Nanobody substitutions at the sorting nexin-27 PDZ domain

A loop glutamate, flanked by small hydrophobic patches, is the most distinctive residue of this site on the PDZ domain of rat sorting nexin-27. All structures here, and all verdicts on whether a substitution helps binding, are computed rather than measured.

Target sequence: VVRIVKSESGYGFNVRGQVSEGGQLRSINGELYAPLQHVSAVLPGGAADRAGVRKGDRILEVNGVNVEGATHKQVVDLIRAGEKELILTVLSVP

Starting nanobody: QLQLVESGGGLVQAGGSMRLSCAASGSIINVRVGWHRQAPGKQRELVAAITLLGTAYDDSVKGRFTISRDNTKNTVYLQMNSLKVEDTAVYYCARRATGRPGADYWGQGTQVTVSS

Folding the sequences together gives this model.
């Protein structure tokens, strides 16, 4: 679980993933998940970087809501729903 | 204490249909609920999952099984159509713990037996 406070440059990360909902179950660290959006870039020195978010992290929960199988738009909308604070649960892949 | 109670299992002929229910004692709206199954001598496997935002299926059941939910009853369903003998297993409902990846709360299971 990671808490990110918005800075002048926003949260400082990009998200990529499927545009459609649902999909095939996928294995991450030995557990099965519905498809997840992932962190595609992290602004060096930005809010997400300082909070420990890394490129490649899969986004499991946004502000306490499980986002397995969600579209990119749904996840981005949930990230933007908070005005200044974001709580993520991420899965890091070694 | 969160409780999950599965029901609806039993004996069915191959090609038949069956609907399983998972009643939860607490809210399930923001969490993942999954149906898992465990055949004799095999590992427990996730076959379908539902969240507020979507559903996902294992390839072995895609097109035959449908997961759905009724938030007013805190209940998740698994509609199983075109059942095969290899679908025979104990079916478990599981709710993912918020903030703890890979941690789930489990029901007791319901037996589904598909006869040829």
């Amino acid at each position: 679980v990671v808490r990110i406070v918005k800075s002048e440059s926003g949260y400082g990360f990009n998200v990529r993933g499927q545009v459609s909902e649902g999909g095939q179950l996928r294995s991450i660290n030995g557990e099965l998940y519905a498809p997840l959006q992932h962190v595609s870039a992290v602004l060096p020195g930005g809010a997400a970087d300082r909070a420990g978010v890394r490129k490649g992290d899969r986004i499991l929960e946004v502000n306490g809501v499980n986002v397995e199988g969600a579209t990119h738009k749904q996840v981005v909308d949930l990230i933007r729903a908070g005005e200044k604070e974001l709580i993520l649960t991420v899965l890091s892949v070694p | 204490q969160l409780q999950l109670v599965e029901s609806g299992g039993g004996l069915v002929q191959a090609g038949g249909s069956m609907r399983l229910s998972c009643a939860a004692s607490g809210s399930i709206i923001n969490v993942r609920v999954g149906w898992h199954r465990q055949a004799p001598g095999k590992q427990r496997e996730l076959v379908a999952a539902i969240t507020l935002l979507g559903t996902a299926y294992d390839d072995s059941v895609k097109g035959r099984f449908t997961i759905s939910r009724d938030n007013t009853k805190n209940t998740v369903y698994l509609q199983m159509n075109s059942l095969k003998v290899e679908d025979t297993a104990v079916y478990y409902c599981a709710r993912r713990a918020t903030g703890r990846p890979g941690a789930d709360y489990w029901g007791q299971g319901t037996q589904v037996t598909v006869s040829s």

Numbering runs sequentially along each chain, without an antibody scheme. In the starting model, that glutamate, target Glu68, forms salt bridges with binder Arg32 in CDR1 and Arg96 in CDR3. Each trial modifies the baseline, the best design so far, and is compared with it.

1. L53M with G99V is predicted to destabilize the complex. In the baseline, CDR2 Leu53 rests against target Val67, Ala70 and Gln74, while the backbone of CDR3 Gly99 hydrogen-bonds to target Glu61. The variant cannot be placed reliably. Methionine's flexibility or valine's restricted backbone could be responsible.

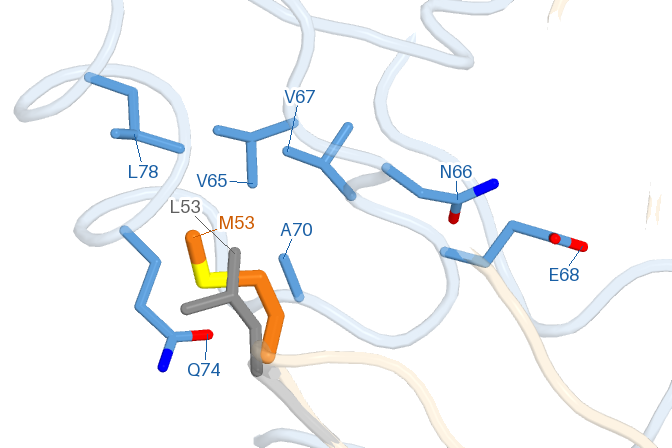
L53M near target Val67, Ala70 and Gln74, with the old side chain gray, the new one orange and target residues blue. The close-ups each come from a single predicted structure, whose polar contacts are dashed; the description keeps to bonds found in a majority of the models.

2. R32M with G54F scores below the baseline. Binder Arg32 normally pairs with target Glu68 and hydrogen-bonds to the Leu32 backbone, and CDR2 Gly54 grazes target Glu21, Glu68 and Gly69. No dependable pose emerges. Methionine cannot form the salt bridge, and phenylalanine may crowd the target loops, but their effects are not separated.

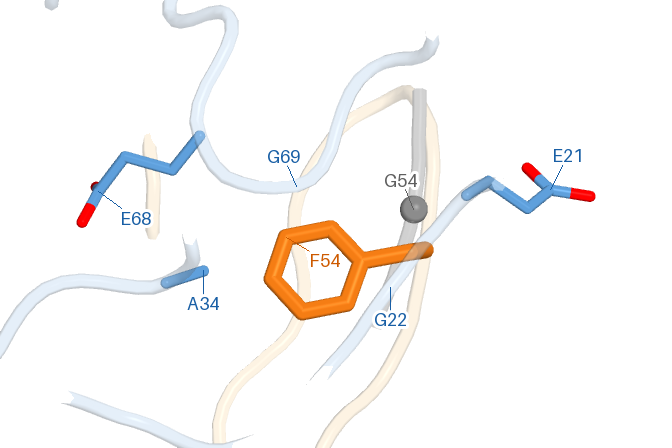
G54F beside target Glu21, Glu68 and Gly69.

3. D104Y leaves predicted binding essentially unchanged. CDR3 Asp104 has no persistent target contact, whereas tyrosine lies against target Glu31 and hydrogen-bonds to it. Binder Thr51 meanwhile loses its packing against target Glu68, which may offset the gain. The baseline keeps aspartate.

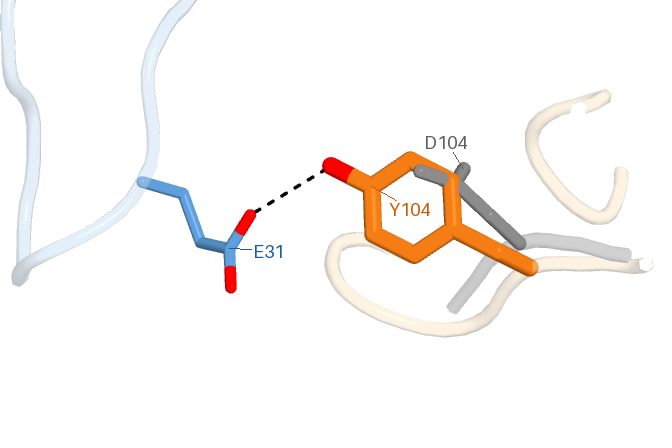
D104Y with target Glu31.

4. A56V is predicted to be neutral. Valine at this CDR2 position covers the same nonpolar target residues as alanine, Leu25 and Ala34, so its extra carbons find no new partner. Binder Arg32, Leu46 and Thr51 each lose some packing, and the substitution is not kept.

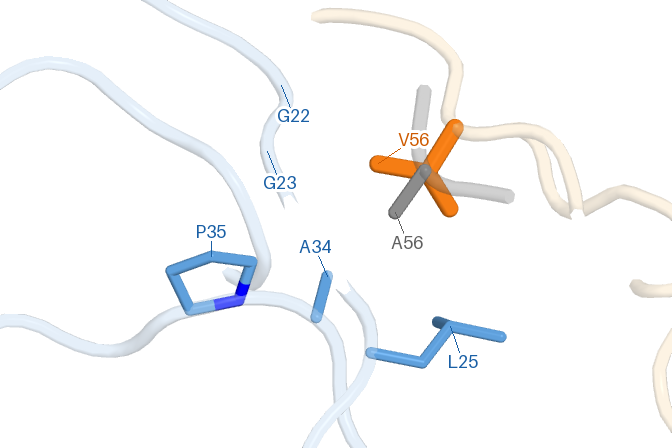
A56V next to target Leu25 and Ala34.

5. G102F scores about level with the baseline. CDR3 Gly102 only brushes target Glu31 and Tyr33, while the new ring settles against Glu31. Backbone hydrogen bonds appear from binder Thr55 and Tyr57 to the target loop carrying Gly23 and Leu25, but binder Asn30, Arg32 and Thr51 lose packing along the Glu68 loop. This looks like an even trade, and glycine stays.

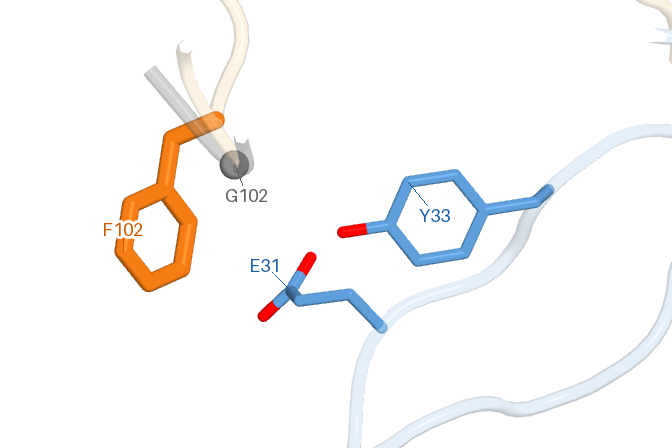
G102F beside target Glu31 and Tyr33.

6. With R32H and L53V, predicted binding is reduced. The variant's placement is uncertain, so only the old contacts offer clues. Histidine is shorter than arginine and mostly uncharged, making it a poorer partner for target Glu68. Valine has less reach than leucine toward target Val67, Ala70 and Gln74. Either shortening could matter.

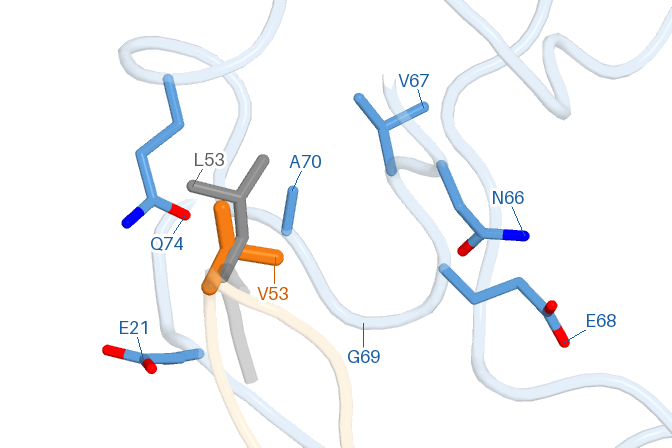
L53V facing target Val67, Ala70 and Gln74.

7. N30H with A56V is predicted to make little difference. Like asparagine, CDR1 His30 leans on target Val65 and shares a backbone hydrogen bond with Asn66, a bond that needs no particular side chain. Binder Val56 adds contact with target Gly22, and the binder's Gly102 backbone bonds to target Tyr33, but binder Thr51 loses its hold on target Glu68. Neither substitution is adopted.

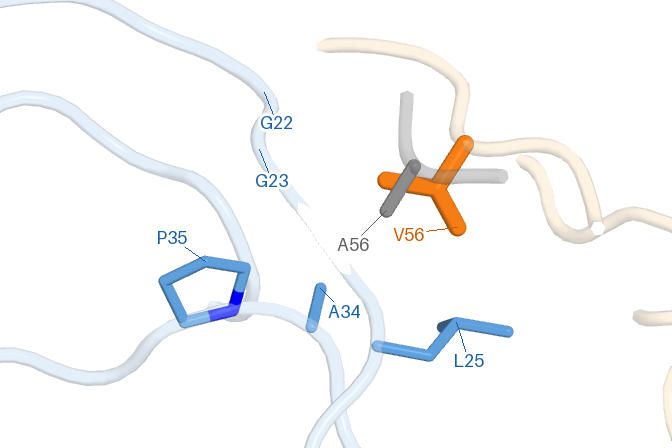
A56V among target Gly22, Leu25 and Ala34.

8. A56H with A97N is predicted to be deleterious. Binder Ala56 sits against target Leu25 and Ala34, and CDR3 Ala97 only skims target Glu61. A rigid imidazole may fit poorly at position 56, but without a trustworthy pose, asparagine at 97 is an equally possible cause.

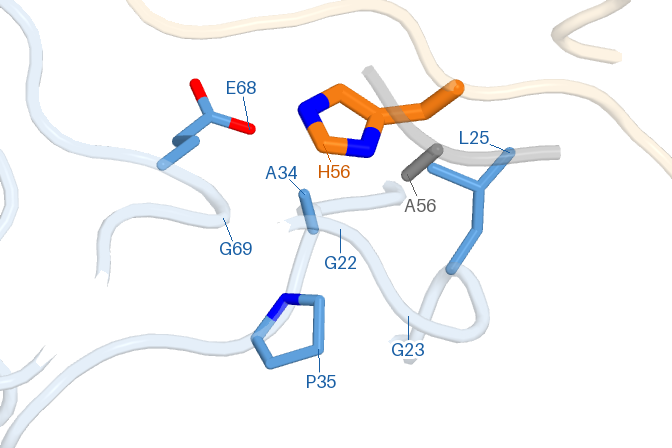
A56H near target Gly22, Leu25, Ala34 and Pro35.

9. R96H with G102K scores about the same as the baseline. Binder Arg96 meets target Tyr33 and Glu68, whereas histidine makes no lasting contact, and binder Pro101 also leaves target Leu60, Thr89 and Leu91. In return, binder Lys102 lies against target Glu31, and binder Thr55 and Tyr57 gain backbone bonds to target Gly23. These gains may compensate, suggesting that Arg96 is replaceable in some settings. The baseline stands.

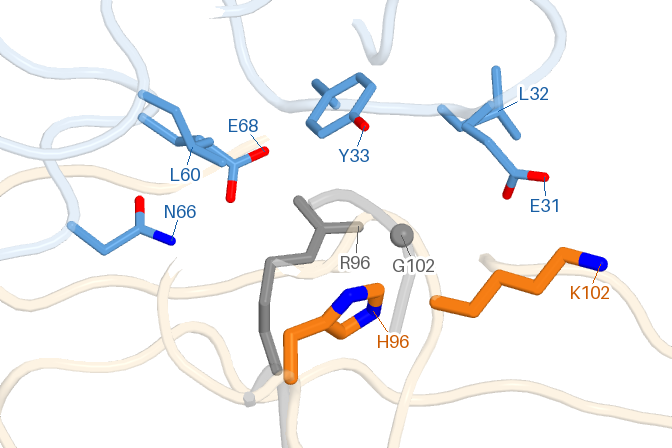
R96H and G102K with target Glu31, Tyr33 and Glu68.

10. R96V with G99N lowers predicted binding. Valine cannot reproduce arginine's salt bridge to target Glu68, and asparagine may disturb the CDR3 backbone where it bonds to target Glu61. The model finds no convincing arrangement for this variant, so both explanations are tentative.

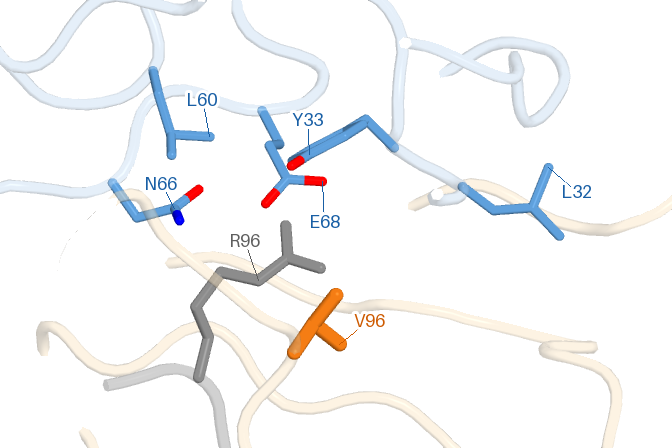
R96V, laid onto the earlier design's pose, near target Tyr33 and Glu68.

11. L53F with A56V is predicted to stabilize the complex. Binder Phe53 keeps leucine's contacts with target Val67, Ala70 and Gln74 and extends to Leu78 on the helix. Binder Val56 stays on target Leu25 and Ala34. Elsewhere, binder Thr98 gains contact with target Gly64, while binder Thr51 loses packing. Because A56V alone is neutral in trial 4, the likely source of the gain is the larger ring covering more hydrophobic surface. Both substitutions enter the baseline.

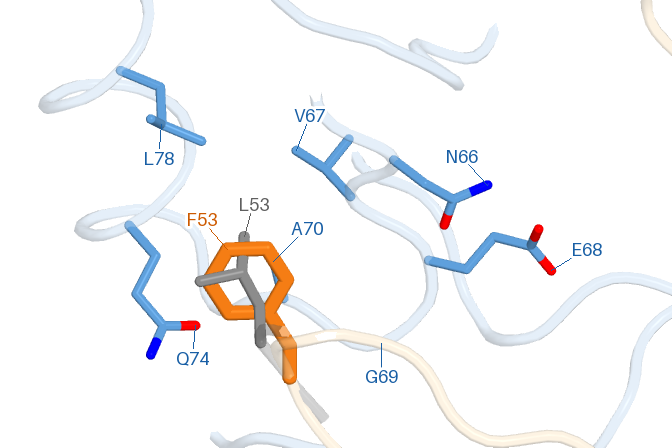
L53F against target Val67, Ala70, Gln74 and Leu78.

12. F53K scores far below the baseline. Lysine replaces the ring that covers target Val67, Ala70, Gln74 and Leu78, and the nanobody no longer has a well-defined pose. This single substitution shows how sensitive position 53 is, probably because a flexible, charged side chain is costly to bury on a largely nonpolar patch.

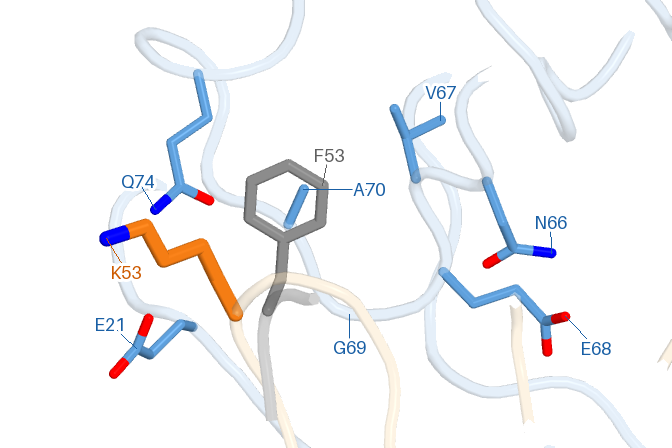
F53K near target Val67, Ala70 and Gln74.

13. R32L with T98Y reduces predicted binding. The new leucine touches target Glu68 but lacks arginine's salt bridge and its hydrogen bond to the target Leu32 backbone, which binder Arg96 takes over. Binder Tyr98 keeps threonine's contact with target Gly64 and adds Glu61, while binder Phe53 slips off target Leu78. Losing the charge pair is a plausible cause, although the tyrosine may contribute.

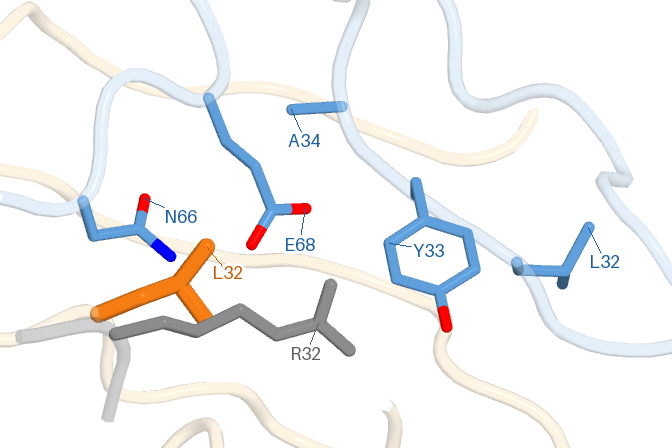
R32L beside target Leu32, Tyr33 and Glu68.

14. Y57D is neutral for predicted binding. Tyrosine and aspartate at this CDR2 position both make only glancing contact with target Leu25. The side chain seems too peripheral for its size or charge to matter much, and tyrosine is retained.

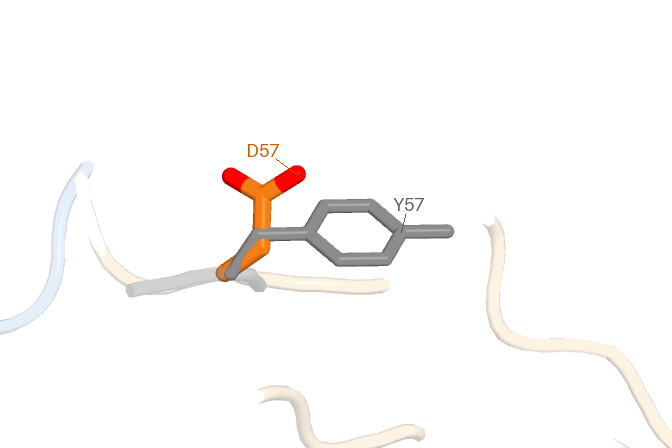
Y57D, with no target residue close enough to be drawn.

15. N30Q scores on a par with the baseline. Glutamine preserves the packing against target Val65 and the backbone bond to Asn66, though binder Thr98 loses contact with target Gly64. As with histidine in trial 7, the main chain appears to matter more than the choice of polar side chain. Asparagine stays.

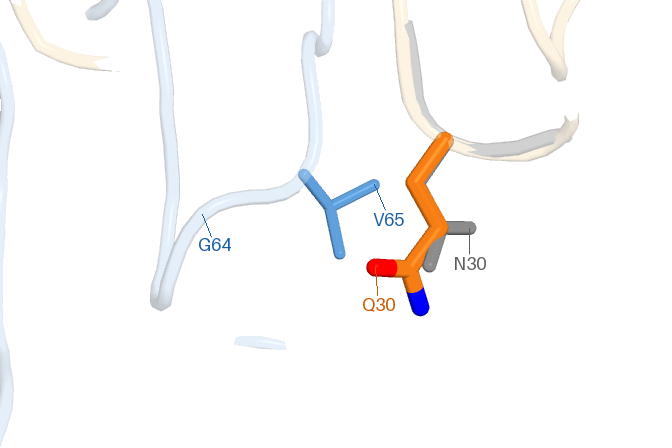
N30Q next to target Gly64 and Val65.

16. F53N with R96E is predicted to be strongly deleterious. No reliable complex is obtained. Asparagine offers a small polar amide to the patch around target Val67 and Leu78, and glutamate puts a negative charge where arginine pairs with target Glu68. Lost hydrophobic burial and charge repulsion may both contribute.

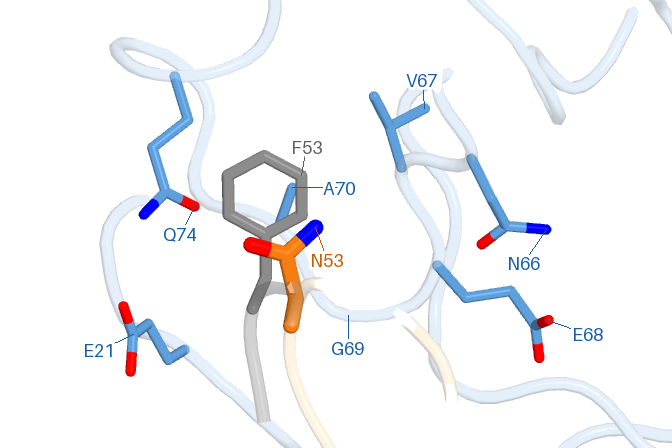
F53N facing target Val67, Ala70 and Gln74.

17. With V31H, predicted binding is improved. CDR1 Val31 lightly touches target Asn66, and histidine is similarly marginal against Asn66 and Gly64. Binder Thr98 also loses its packing against target Gly64, so the contacts do not explain the gain. His31 joins the baseline.

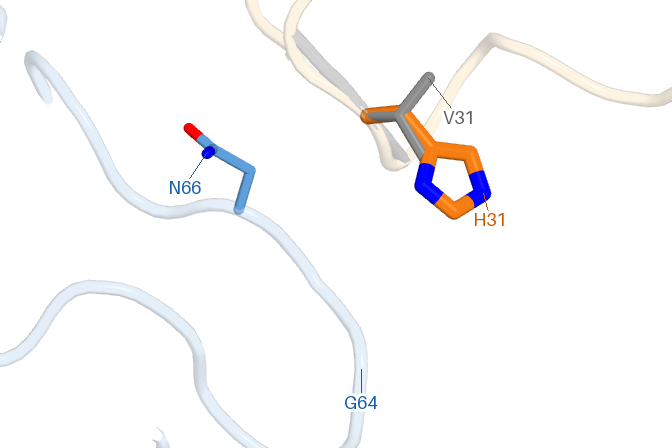
V31H near target Gly64 and Asn66.

18. V56Q with D104Y scores above the baseline. Binder Gln56 retains contact with target Leu25 and Ala34, and Tyr104, unlike aspartate, rests against target Glu31 and hydrogen-bonds to it. Binder Arg96 gains a salt bridge to that glutamate and a bond to the target Leu32 backbone, while binder Phe53 adds target Gly69. Removing a negative charge near Glu31 may favor this network. However, D104Y alone is neutral on the earlier baseline in trial 3, so neither substitution can take sole credit. Both are kept.

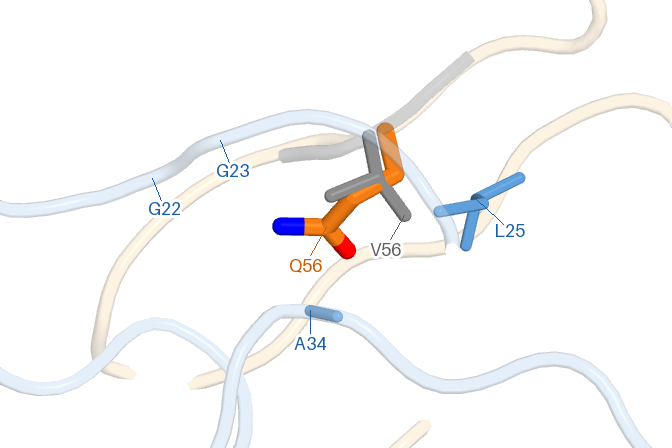
V56Q beside target Gly22, Leu25 and Ala34.

The best design is that of trial 18, which differs from the start by V31H, L53F, A56Q and D104Y. It scores far above the starting nanobody, and its interface is predicted with confidence.

Final nanobody: QLQLVESGGGLVQAGGSMRLSCAASGSIINHRVGWHRQAPGKQRELVAAITLFGTQYDDSVKGRFTISRDNTKNTVYLQMNSLKVEDTAVYYCARRATGRPGAYYWGQGTQVTVSS

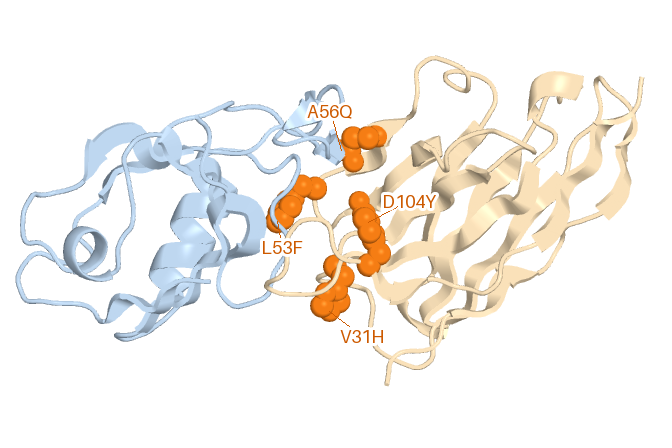
The whole final complex, with the target pale blue, the binder pale orange and side chains that differ from the start as orange spheres.

The predictions favor a binder that combines a hydrophobic anchor with positive partners for the target's glutamates. At binder position 53, phenylalanine does best among the residues tried, covering target Val67, Gly69, Ala70 and Gln74. Arginines at binder positions 32 and 96 supply the reach and charge to engage target Glu68 and the Leu32 backbone. Binder Arg96 and Tyr104 together hold target Glu31.

Around this core, binder Leu46 in the framework and Gln56 cover target Leu25, and binder Pro101 lies on the strand residues Leu60, Thr89 and Leu91 of the target. Binder position 56 also accepts alanine or valine. Position 30 keeps its backbone bond with several polar side chains, and histidine is favored at 31 for reasons that remain unclear.

The clearest thing to avoid is lysine at binder position 53. Paired substitutions argue less directly against small or polar residues there, replacing Arg32 or Gly99, valine or glutamate at 96, and histidine at 56.